Engineer: The target is the mitochondrial serine/threonine-protein phosphatase PGAM5 from Panarthropoda. Its site combines a leucine-rich helix near the N-terminus with a more polar surface of helices and loops.

Target sequence: MPVGAGKKALLASLGLIASTGTAAALATLWKKDDVVAHCAQPLDLSSNFVQLYPGPSAGIPVDNGPGPSTCGRWDQNWDRREPASLIRPSKSKIDSSGGPVKENELAAATPKATRNLFFIRHGHYMVDAISDEGRVLTELGRAQARTTGRRLAELDLPWTKLVYSSMARARETAQIISECLPNIVMESTDLIREGAPIPPEPPTPNWRPGAQQYFEDGARIEAAFRSVVHRADPDQEKDSYELIVCHANVIRYFVCRALQLPPEAWLRMSLHHASMTWLAIRPNGRVSLRTFGDSGHIPPHQLTTS

Starting minibinder, 68 residues: QFDFDDEEMAFLKFVLKILFSKVNRGGFKSLTKEELKAFKFLIENVDEAEARYHREEKGDELDRLIAQ

This is the structural model for those sequences.
Amino acid sequence: MPVGAGKKALLASLGLIASTGTAAALATLWKKDDVVAHCAQPLDLSSNFVQLYPGPSAGIPVDNGPGPSTCGRWDQNWDRREPASLIRPSKSKIDSSGGPVKENELAAATPKATRNLFFIRHGHYMVDAISDEGRVLTELGRAQARTTGRRLAELDLPWTKLVYSSMARARETAQIISECLPNIVMESTDLIREGAPIPPEPPTPNWRPGAQQYFEDGARIEAAFRSVVHRADPDQEKDSYELIVCHANVIRYFVCRALQLPPEAWLRMSLHHASMTWLAIRPNGRVSLRTFGDSGHIPPHQLTTS
Amino acid sequence: QFDFDDEEMAFLKFVLKILFSKVNRGGFKSLTKEELKAFKFLIENVDEAEARYHREEKGDELDRLIAQ
């Protein structure tokens, strides 16, 4: 057969196969511009890190005590959980309490444990479906979730809880991970659903959420940060290891907020599907980013960002 | 074997998306034998992450199912 005739026959057979039993899927794919495509994965602009580090003439160390910082001063009470913040204000005159807060009240309000938050980005998923419930994991995404679940089991840490975004792709990722971690307590929340937390700096021309979306999502995602990312309650006796299955933009934003970096920088970070991000929050409120977007356990053929 | 131009490659990717959807919802058992053969051909000729995964992880299973 001529080469062109063989290729035409092949393409025709593929067309026939695609058209049988899938007419609804074809109609859905071609109806109109997909809202998901409008929210396409942001570009990785981490090469713009120069704005976070001043030029060579700035930040010269001088041992004269605390000098000006280009990073900003650390807010020690960033979560409003210093012991003094947890003690109820006096009902008597404020100046009548000019003596110190009693030592036993401060001791009882003092956190004792570190919270270790492991953020898991959901696996690769069906971006073209028209509804959240249709945006399920791909087979690749399910494999990524299993690979991460096995790594989490291998760590042999005392996992206390798995909180997951109510979006279908995060829920499915959490379910697969839970199969590797028997008896883990599961909790769904709407607060950590994906969104547009804040306009990024630098802006990207390919991703343009509207002002209403930023307005609504920004408030929700900040509320999620304050609810999730804070030091342990004083009555927590042991360090905890907590899993949070959610989304790239939420994780990027939380990391900026937790480290007290400019939150507009969130899009300068990139992370693979099913990657692990570890924040440690000590009893004194100090935060350490131990890993960001760790995907070293994921085989190269499973690695995806979008 | 074949060289595909940009329009033909877009068509291959479109057909592969349809078959990915079926596999992701119901596994390989949801495909006919002809669809399995098409799926195997497409993952060998389309360069994207999900196709790469199936080439590397599922090729032997696909060969066994097609041979039945």
């Amino acid at each position: 057969m001529p080469v062109g005739a063989g290729k035409k026959a092949l393409l025709a057979s593929l067309g026939l196969i695609a058209s049988t039993g899938t007419a609804a899927a074809l109609a859905t794919l071609w109806k109109k511009d997909d809202v998901v495509a409008h929210c396409a994965q942001p570009l990785d602009l981490s090469s713009n890190f120069v704005q976070l580090y001043p030029g060579p003439s700035a930040g010269i160390p001088v041992d004269n005590g605390p000098g000006p910082s280009t990073c900003g001063r650390w807010d020690q009470n960033w979560d409003r959980r210093e012991p003094a913040s947890l003690i109820r204000p006096s009902k008597s005159k404020i100046d009548s309490s000019g003596g110190p807060v009693k030592e036993n009240e401060l001791a009882a309000a003092t956190p004792k444990a570190t919270r270790n938050l492991f953020f898991i980005r959901h696996g690769h998923y069906m971006v073209d479906a028209i509804s959240d419930e249709g945006r399920v994991l791909t087979e690749l995404g399910r494999a990524q979730a299993r690979t991460t679940g096995r790594r989490l089991a291998e760590l042999d840490l005392p996992w206390t809880k798995l909180v997951y975004s109510s979006m279908a792709r995060a829920r499915e990722t959490a379910q697969i991970i839970s199969e590797c971690l028997p008896n883990i307590v599961m909790e769904s929340t709407d607060l950590i659903r994906e969104g547009a937390p804040i306009p990024p700096e630098p802006p990207t021309p390919n991703w343009r959420p509207g002002a209403q979306q930023y307005f609504e999502d920004g408030a929700r995602i900040e509320a999620a940060f304050r609810s999730v990312v804070h030091r342990a309650d004083p009555d927590q006796e042991k360090d905890s290891y907590e899993l949070i299955v959610c989304h790239a933009n939420v994780i990027r934003y939380f990391v900026c907020r937790a480290l007290q970096l400019p939150p507009e920088a969130w899009l300068r970070m990139s992370l693979h599907h099913a990657s692990m991000t570890w924040l440690a929050i000590r009893p004194n409120g100090r935060v350490s980013l131990r890993t960001f977007g760790d995907s070293g356990h994921i085989p190269p053929h499973q690695l995806t960002t979008s | 074997q074949f060289d595909f131009d940009d329009e033909e490659m877009a068509f291959l990717k479109f057909v592969l998306k349809i078959l990915f959807s079926k596999v992701n919802r119901g596994g390989f058992k949801s495909l006919t034998k002809e669809e399995l053969k098409a799926f195997k051909f497409l993952i060998e000729n389309v360069d994207e992450a999900e196709a790469r995964y199936h080439r590397e992880e599922k090729g032997d299973e696909l060969d066994r199912l097609i041979a039945q």

How should I read the outcomes?

Analyst: Every structure and binding outcome here is computed rather than measured. Each mutant is compared with the baseline, the best design up to that point.

Engineer: What happens with F14S and G59M?

Analyst: Binder F14, in helix 1, rests against target L26, L29 and W30, while G59 in helix 3 has no lasting contact. Predicted binding is stronger, and both mutations enter the baseline. Neither new residue holds on to the target. Elsewhere, binder R25 gains a hydrogen bond to the target's G134 backbone, and binder E56 loses one to target H301. These contacts don't clearly explain the gain.

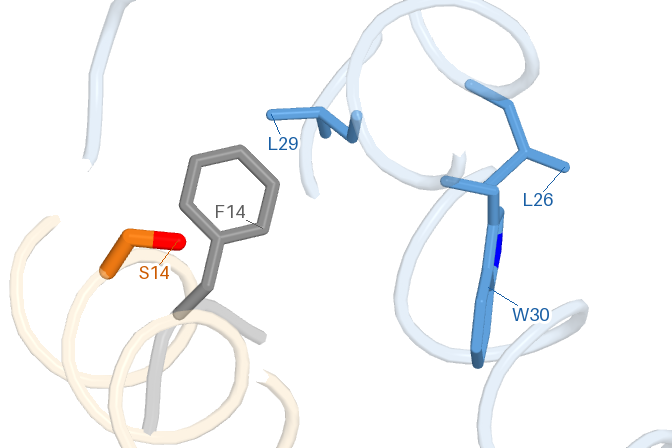
F14S beside target L26, L29 and W30, with the old side chain gray, the new one orange and target residues blue. In every panel, a dashed line is a polar contact in that particular model; only those that persist from model to model count as bonds in the text.

Engineer: What about F11V with Y53L?

Analyst: F11 in helix 1 covers target L11, L14 and G15, and Y53 in helix 3 meets target E139, L140, A143 and Q302. The modelled interaction gets far weaker, so the baseline stays. No reliable pose emerges. Leucine may be too small to fill the tyrosine's place, but the two mutations can't be separated here.

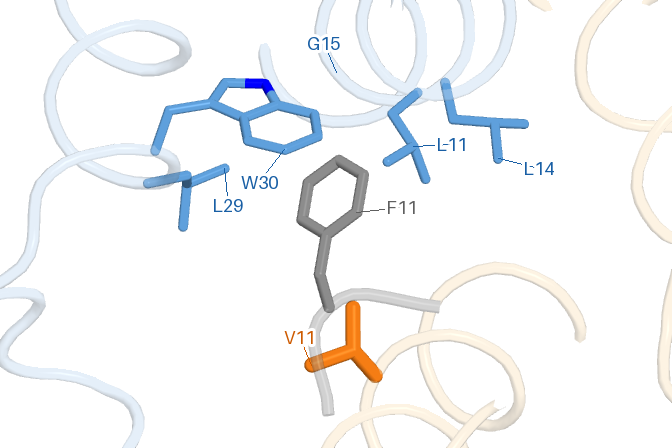
F11V laid onto the earlier design's pose, with target L11, L14, G15, L29 and W30.

Engineer: And F2W with A49P?

Analyst: F2, in the binder's opening loop, lies against target V3, G6, K7 and L10. A49 in helix 3 grazes target L140, H301 and T304. This pair is expected to enhance affinity and is carried forward. W2 keeps target G6, K7 and L10, P49 settles against target T304, and binder I18 picks up target L26. A broader ring or a snugger proline could be responsible.

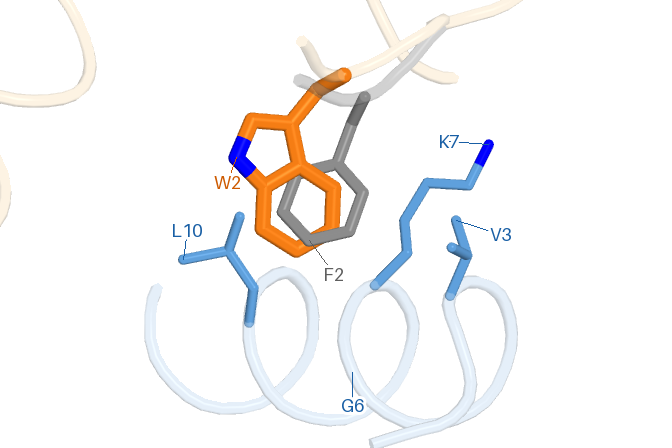
F2W next to target V3, G6, K7 and L10.

Engineer: How do F11Q and F28L fare?

Analyst: Binder F11 still sits on target L11, L14 and G15, while F28, in a loop, has no regular target partner. Predicted binding is about the same, and neither is kept. Q11 only brushes target L11, so the ring seems dispensable. That casts suspicion on Y53L for the earlier loss.

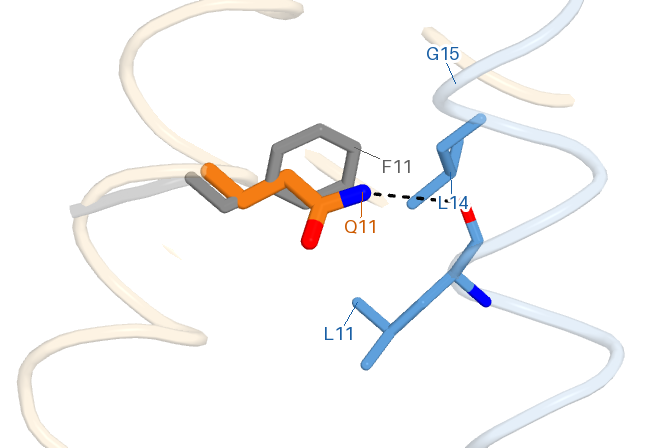
F11Q with target L11, L14 and G15.

Engineer: What do E50D and E57Y do?

Analyst: Both are in helix 3. E50 lies against target H124, T138 and L140, and E57 hydrogen-bonds to target H301 and Q302. The pair is expected to reduce affinity sharply and is dropped. The mutant has no trustworthy pose. Aspartate may be too short, or tyrosine may be a poor substitute for a carboxylate accepting hydrogen bonds.

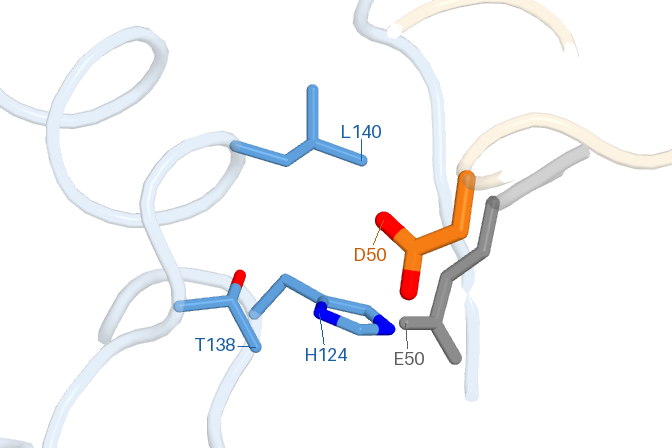
E50D near target H124, T138 and L140.

Engineer: What comes of D3I, E8R and R25H?

Analyst: The backbone of binder loop residue D3 hydrogen-bonds to target K7. In helix 1, E8 forms a salt bridge with that lysine and touches target L11, while R25 bonds to the target's G134 backbone. The modelled interaction is essentially unchanged, and the baseline stands. I3 and R8 let go of the target, H25 meets target V136, and the pose shifts. New contacts, including binder W2 with target L11 and binder V15 with target I17, may offset the lost polar bonds.

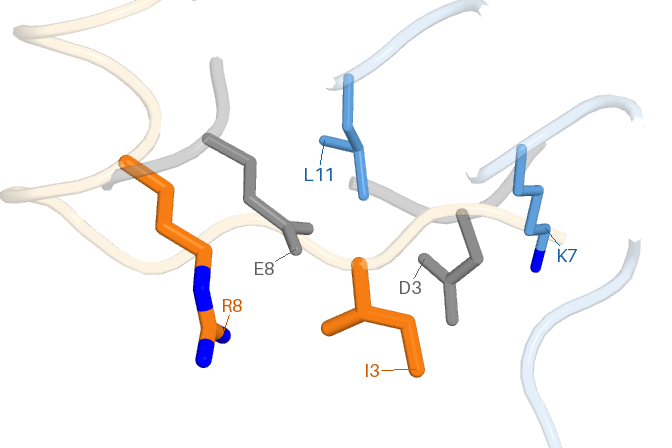
E8R and D3I beside target K7 and L11.

Engineer: And D3N with R52T?

Analyst: D3 has that backbone bond to target K7, and R52 in helix 3 leans on target H301. Predicted binding is much weaker, so both are discarded. N3 preserves the bond, but T52 hardly reaches the histidine. Losing the long arginine is the likelier cause, though it isn't isolated.

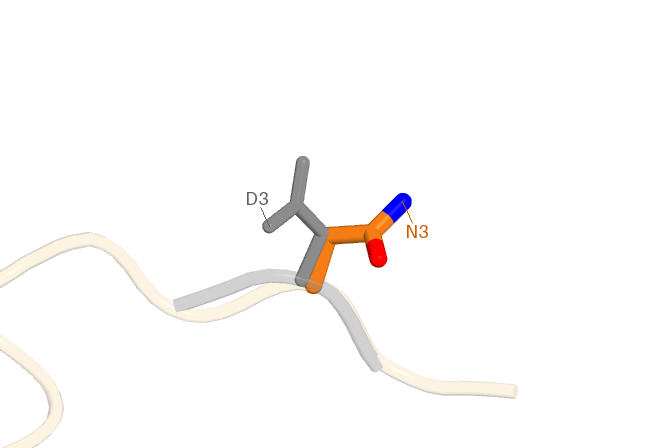
D3N, with no target residue close enough to be drawn.

Engineer: What if F11Q comes with K13R?

Analyst: F11 contacts target L11, L14 and G15, whereas K13, also in helix 1, has no stable contact. Expected affinity stays about level, and the baseline is retained. Q11 skims target L11 and W30, and R13 remains unengaged. Again the phenylalanine looks unnecessary.

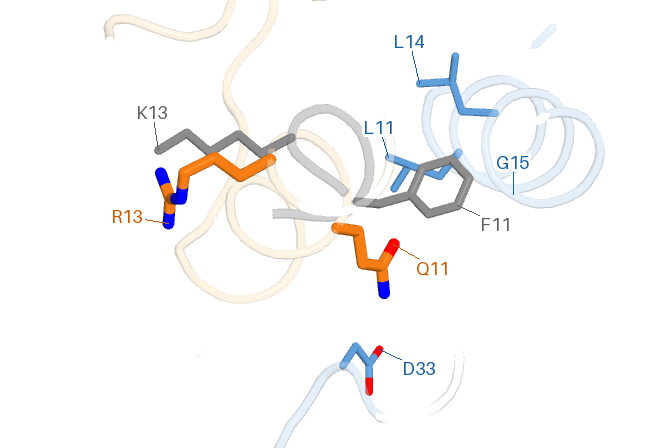
F11Q and K13R with target L11, L14, G15 and D33.

Engineer: And F11Q with F20L and D60E?

Analyst: F11 has those same partners. Neither F20 in helix 1 nor D60 in helix 3 consistently touches the target. The modelled interaction gets stronger, and all three join the baseline. Q11 just grazes target L11, while L20 and E60 make no lasting contact. Since the other F11Q mutants are neutral, F20L or D60E may be helping, but the contacts don't show how.

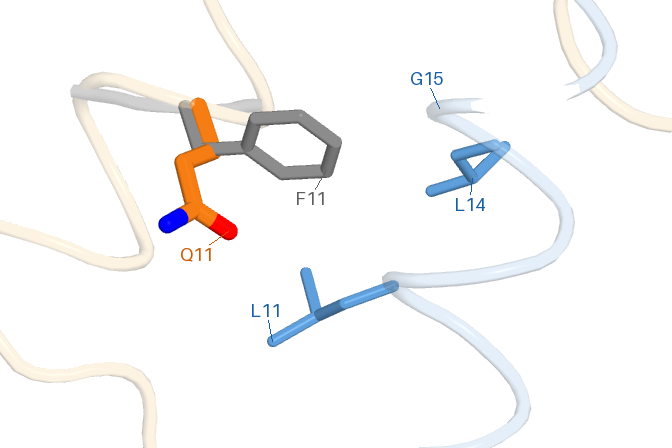
F11Q alongside target L11, L14 and G15.

Engineer: How about E8D and E34K?

Analyst: E8 pairs with target K7 and touches target L11, and E34 in helix 2 brushes target I17. There is no real change in predicted binding, so neither is adopted. D8 keeps the salt bridge and both partners, K34 stays marginal, and binder Q11 gains a hydrogen bond to the target's L11 backbone. The shorter acid apparently reaches well enough.

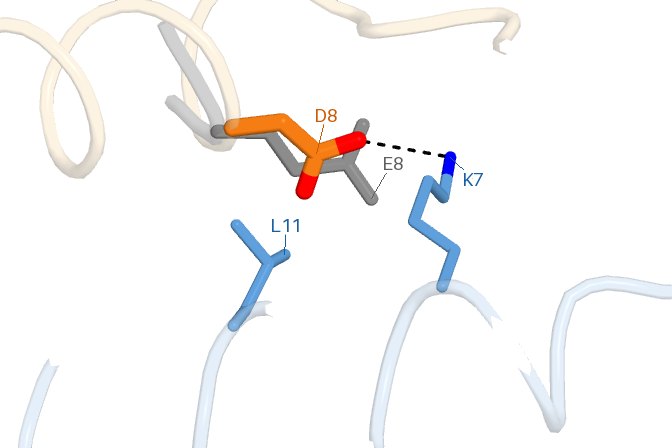
E8D facing target K7 and L11.

Engineer: What happens with R52F and E56N?

Analyst: Both original residues, in helix 3, rest on target H301. Predicted binding is weaker, and the baseline holds. Both replacements still touch the histidine, and binder Y53 adds target Q302, so lost contacts don't account for it. Removing two charges might disturb local electrostatics or the helix itself.

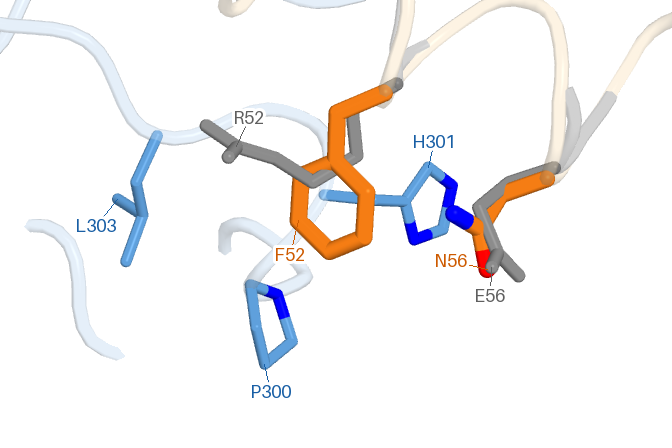
R52F and E56N near target P300, H301 and L303.

Engineer: What about E8S, K17Y and E57K?

Analyst: E8 and K17, in helix 1, form salt bridges with target K7 and D128 respectively. E57 hydrogen-bonds to target H301 and Q302. The modelled interaction gets much weaker, and none is kept. S8 barely reaches target L11, Y17 disengages, and K57 only skims target Q302. An earlier mutant tolerates losing the E8 bridge, which points toward the other two mutations. Lysine cannot accept hydrogen bonds as glutamate does, and tyrosine lacks a charge to pair with the target's aspartate.

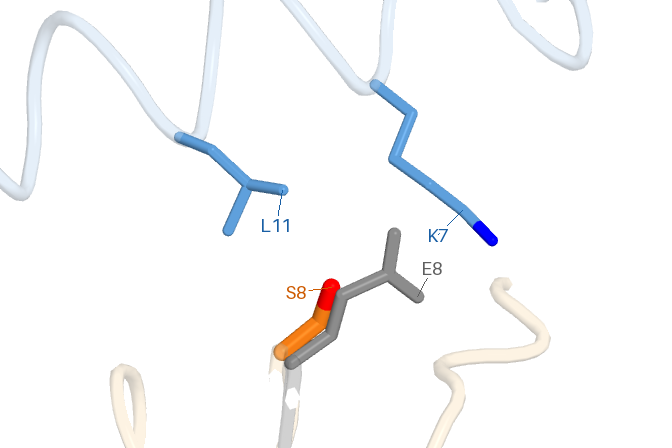
E8S beside target K7 and L11.

Engineer: How does V15A with R52H turn out?

Analyst: V15 in helix 1 nestles against target L14 and A18, and R52 lies on target H301. These mutations are expected to reduce affinity and are left behind. A15 scarcely touches the valine's partners, while H52 keeps the histidine contact. Thinner hydrophobic packing is a plausible cause, but so is losing arginine, since every mutant replacing R52 has weaker predicted binding.

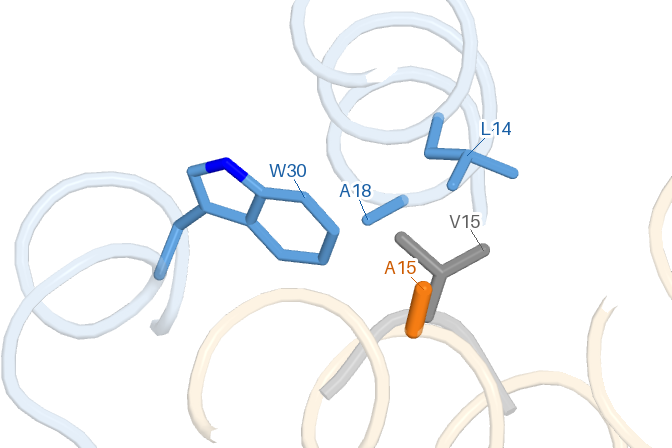
V15A with target L14, A18 and W30.

Engineer: And N24A, R25E and A38Q?

Analyst: N24 in helix 1 touches target M126 and T138, hydrogen-bonds to the target's E139 backbone, and uses its own backbone to bond with target R142. R25 bonds to target G134, and A38 in helix 2 grazes target L14 and I17. Predicted binding is far weaker, leaving the baseline in place. A24 retains only target M126 and R142, E25 loses contact, and Q38 bonds to the target's L14 backbone and touches its L16. The pose shifts, taking binder V15 off target L14 and A18. Lost hydrogen bonds or crowding by glutamine could each contribute.

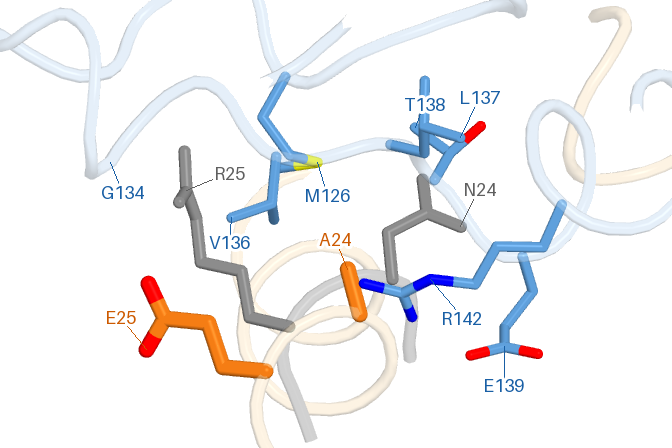
N24A and R25E among target M126, G134, T138, E139 and R142.

Engineer: Which design is best overall?

Analyst: The one carrying F2W, F11Q, F14S, F20L, A49P, G59M and D60E. Its predicted binding is far stronger than the starting design's, and its interface is modelled with confidence.

Final sequence: QWDFDDEEMAQLKSVLKILLSKVNRGGFKSLTKEELKAFKFLIENVDEPEARYHREEKMEELDRLIAQ

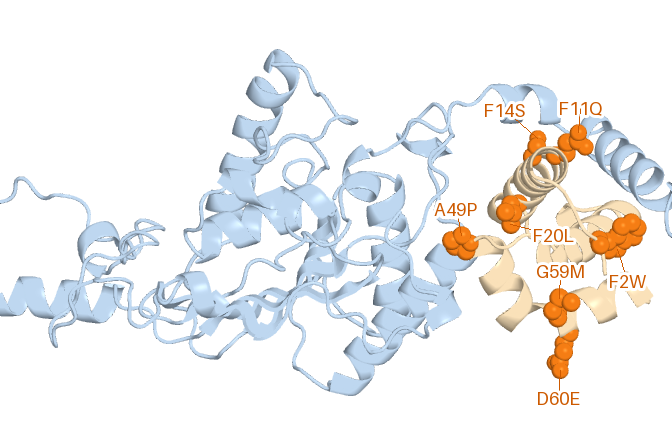
The whole final complex, with the target pale blue, the binder pale orange and side chains that differ from the start as orange spheres.

Engineer: So what does this target want from a binder?

Analyst: Along the target's N-terminal helix, the predictions favor hydrophobic binder residues: an aromatic at position 2, valine at 15 and phenylalanine at 41, together covering target L10, L14 and A18. Binder positions 11 and 14 need no ring, and the salt bridge from position 8 seems optional.

On the more polar surface, they favor binder K17 opposite target D128, hydrogen bonds from binder N24 and R25 to the target backbone, and binder Y53 against target L140 and A143. They also favor long, charged side chains in helix 3: E50 by target H124 and T138, and R52, E56 and E57 around target H301. Because the mutations come in groups, these individual roles are inferences. With that caution, the predictions argue against shortening binder positions 15, 50, 52 or 53, replacing the acid at 57, or stripping the hydrogen bonds at 24 and 25 while enlarging 38.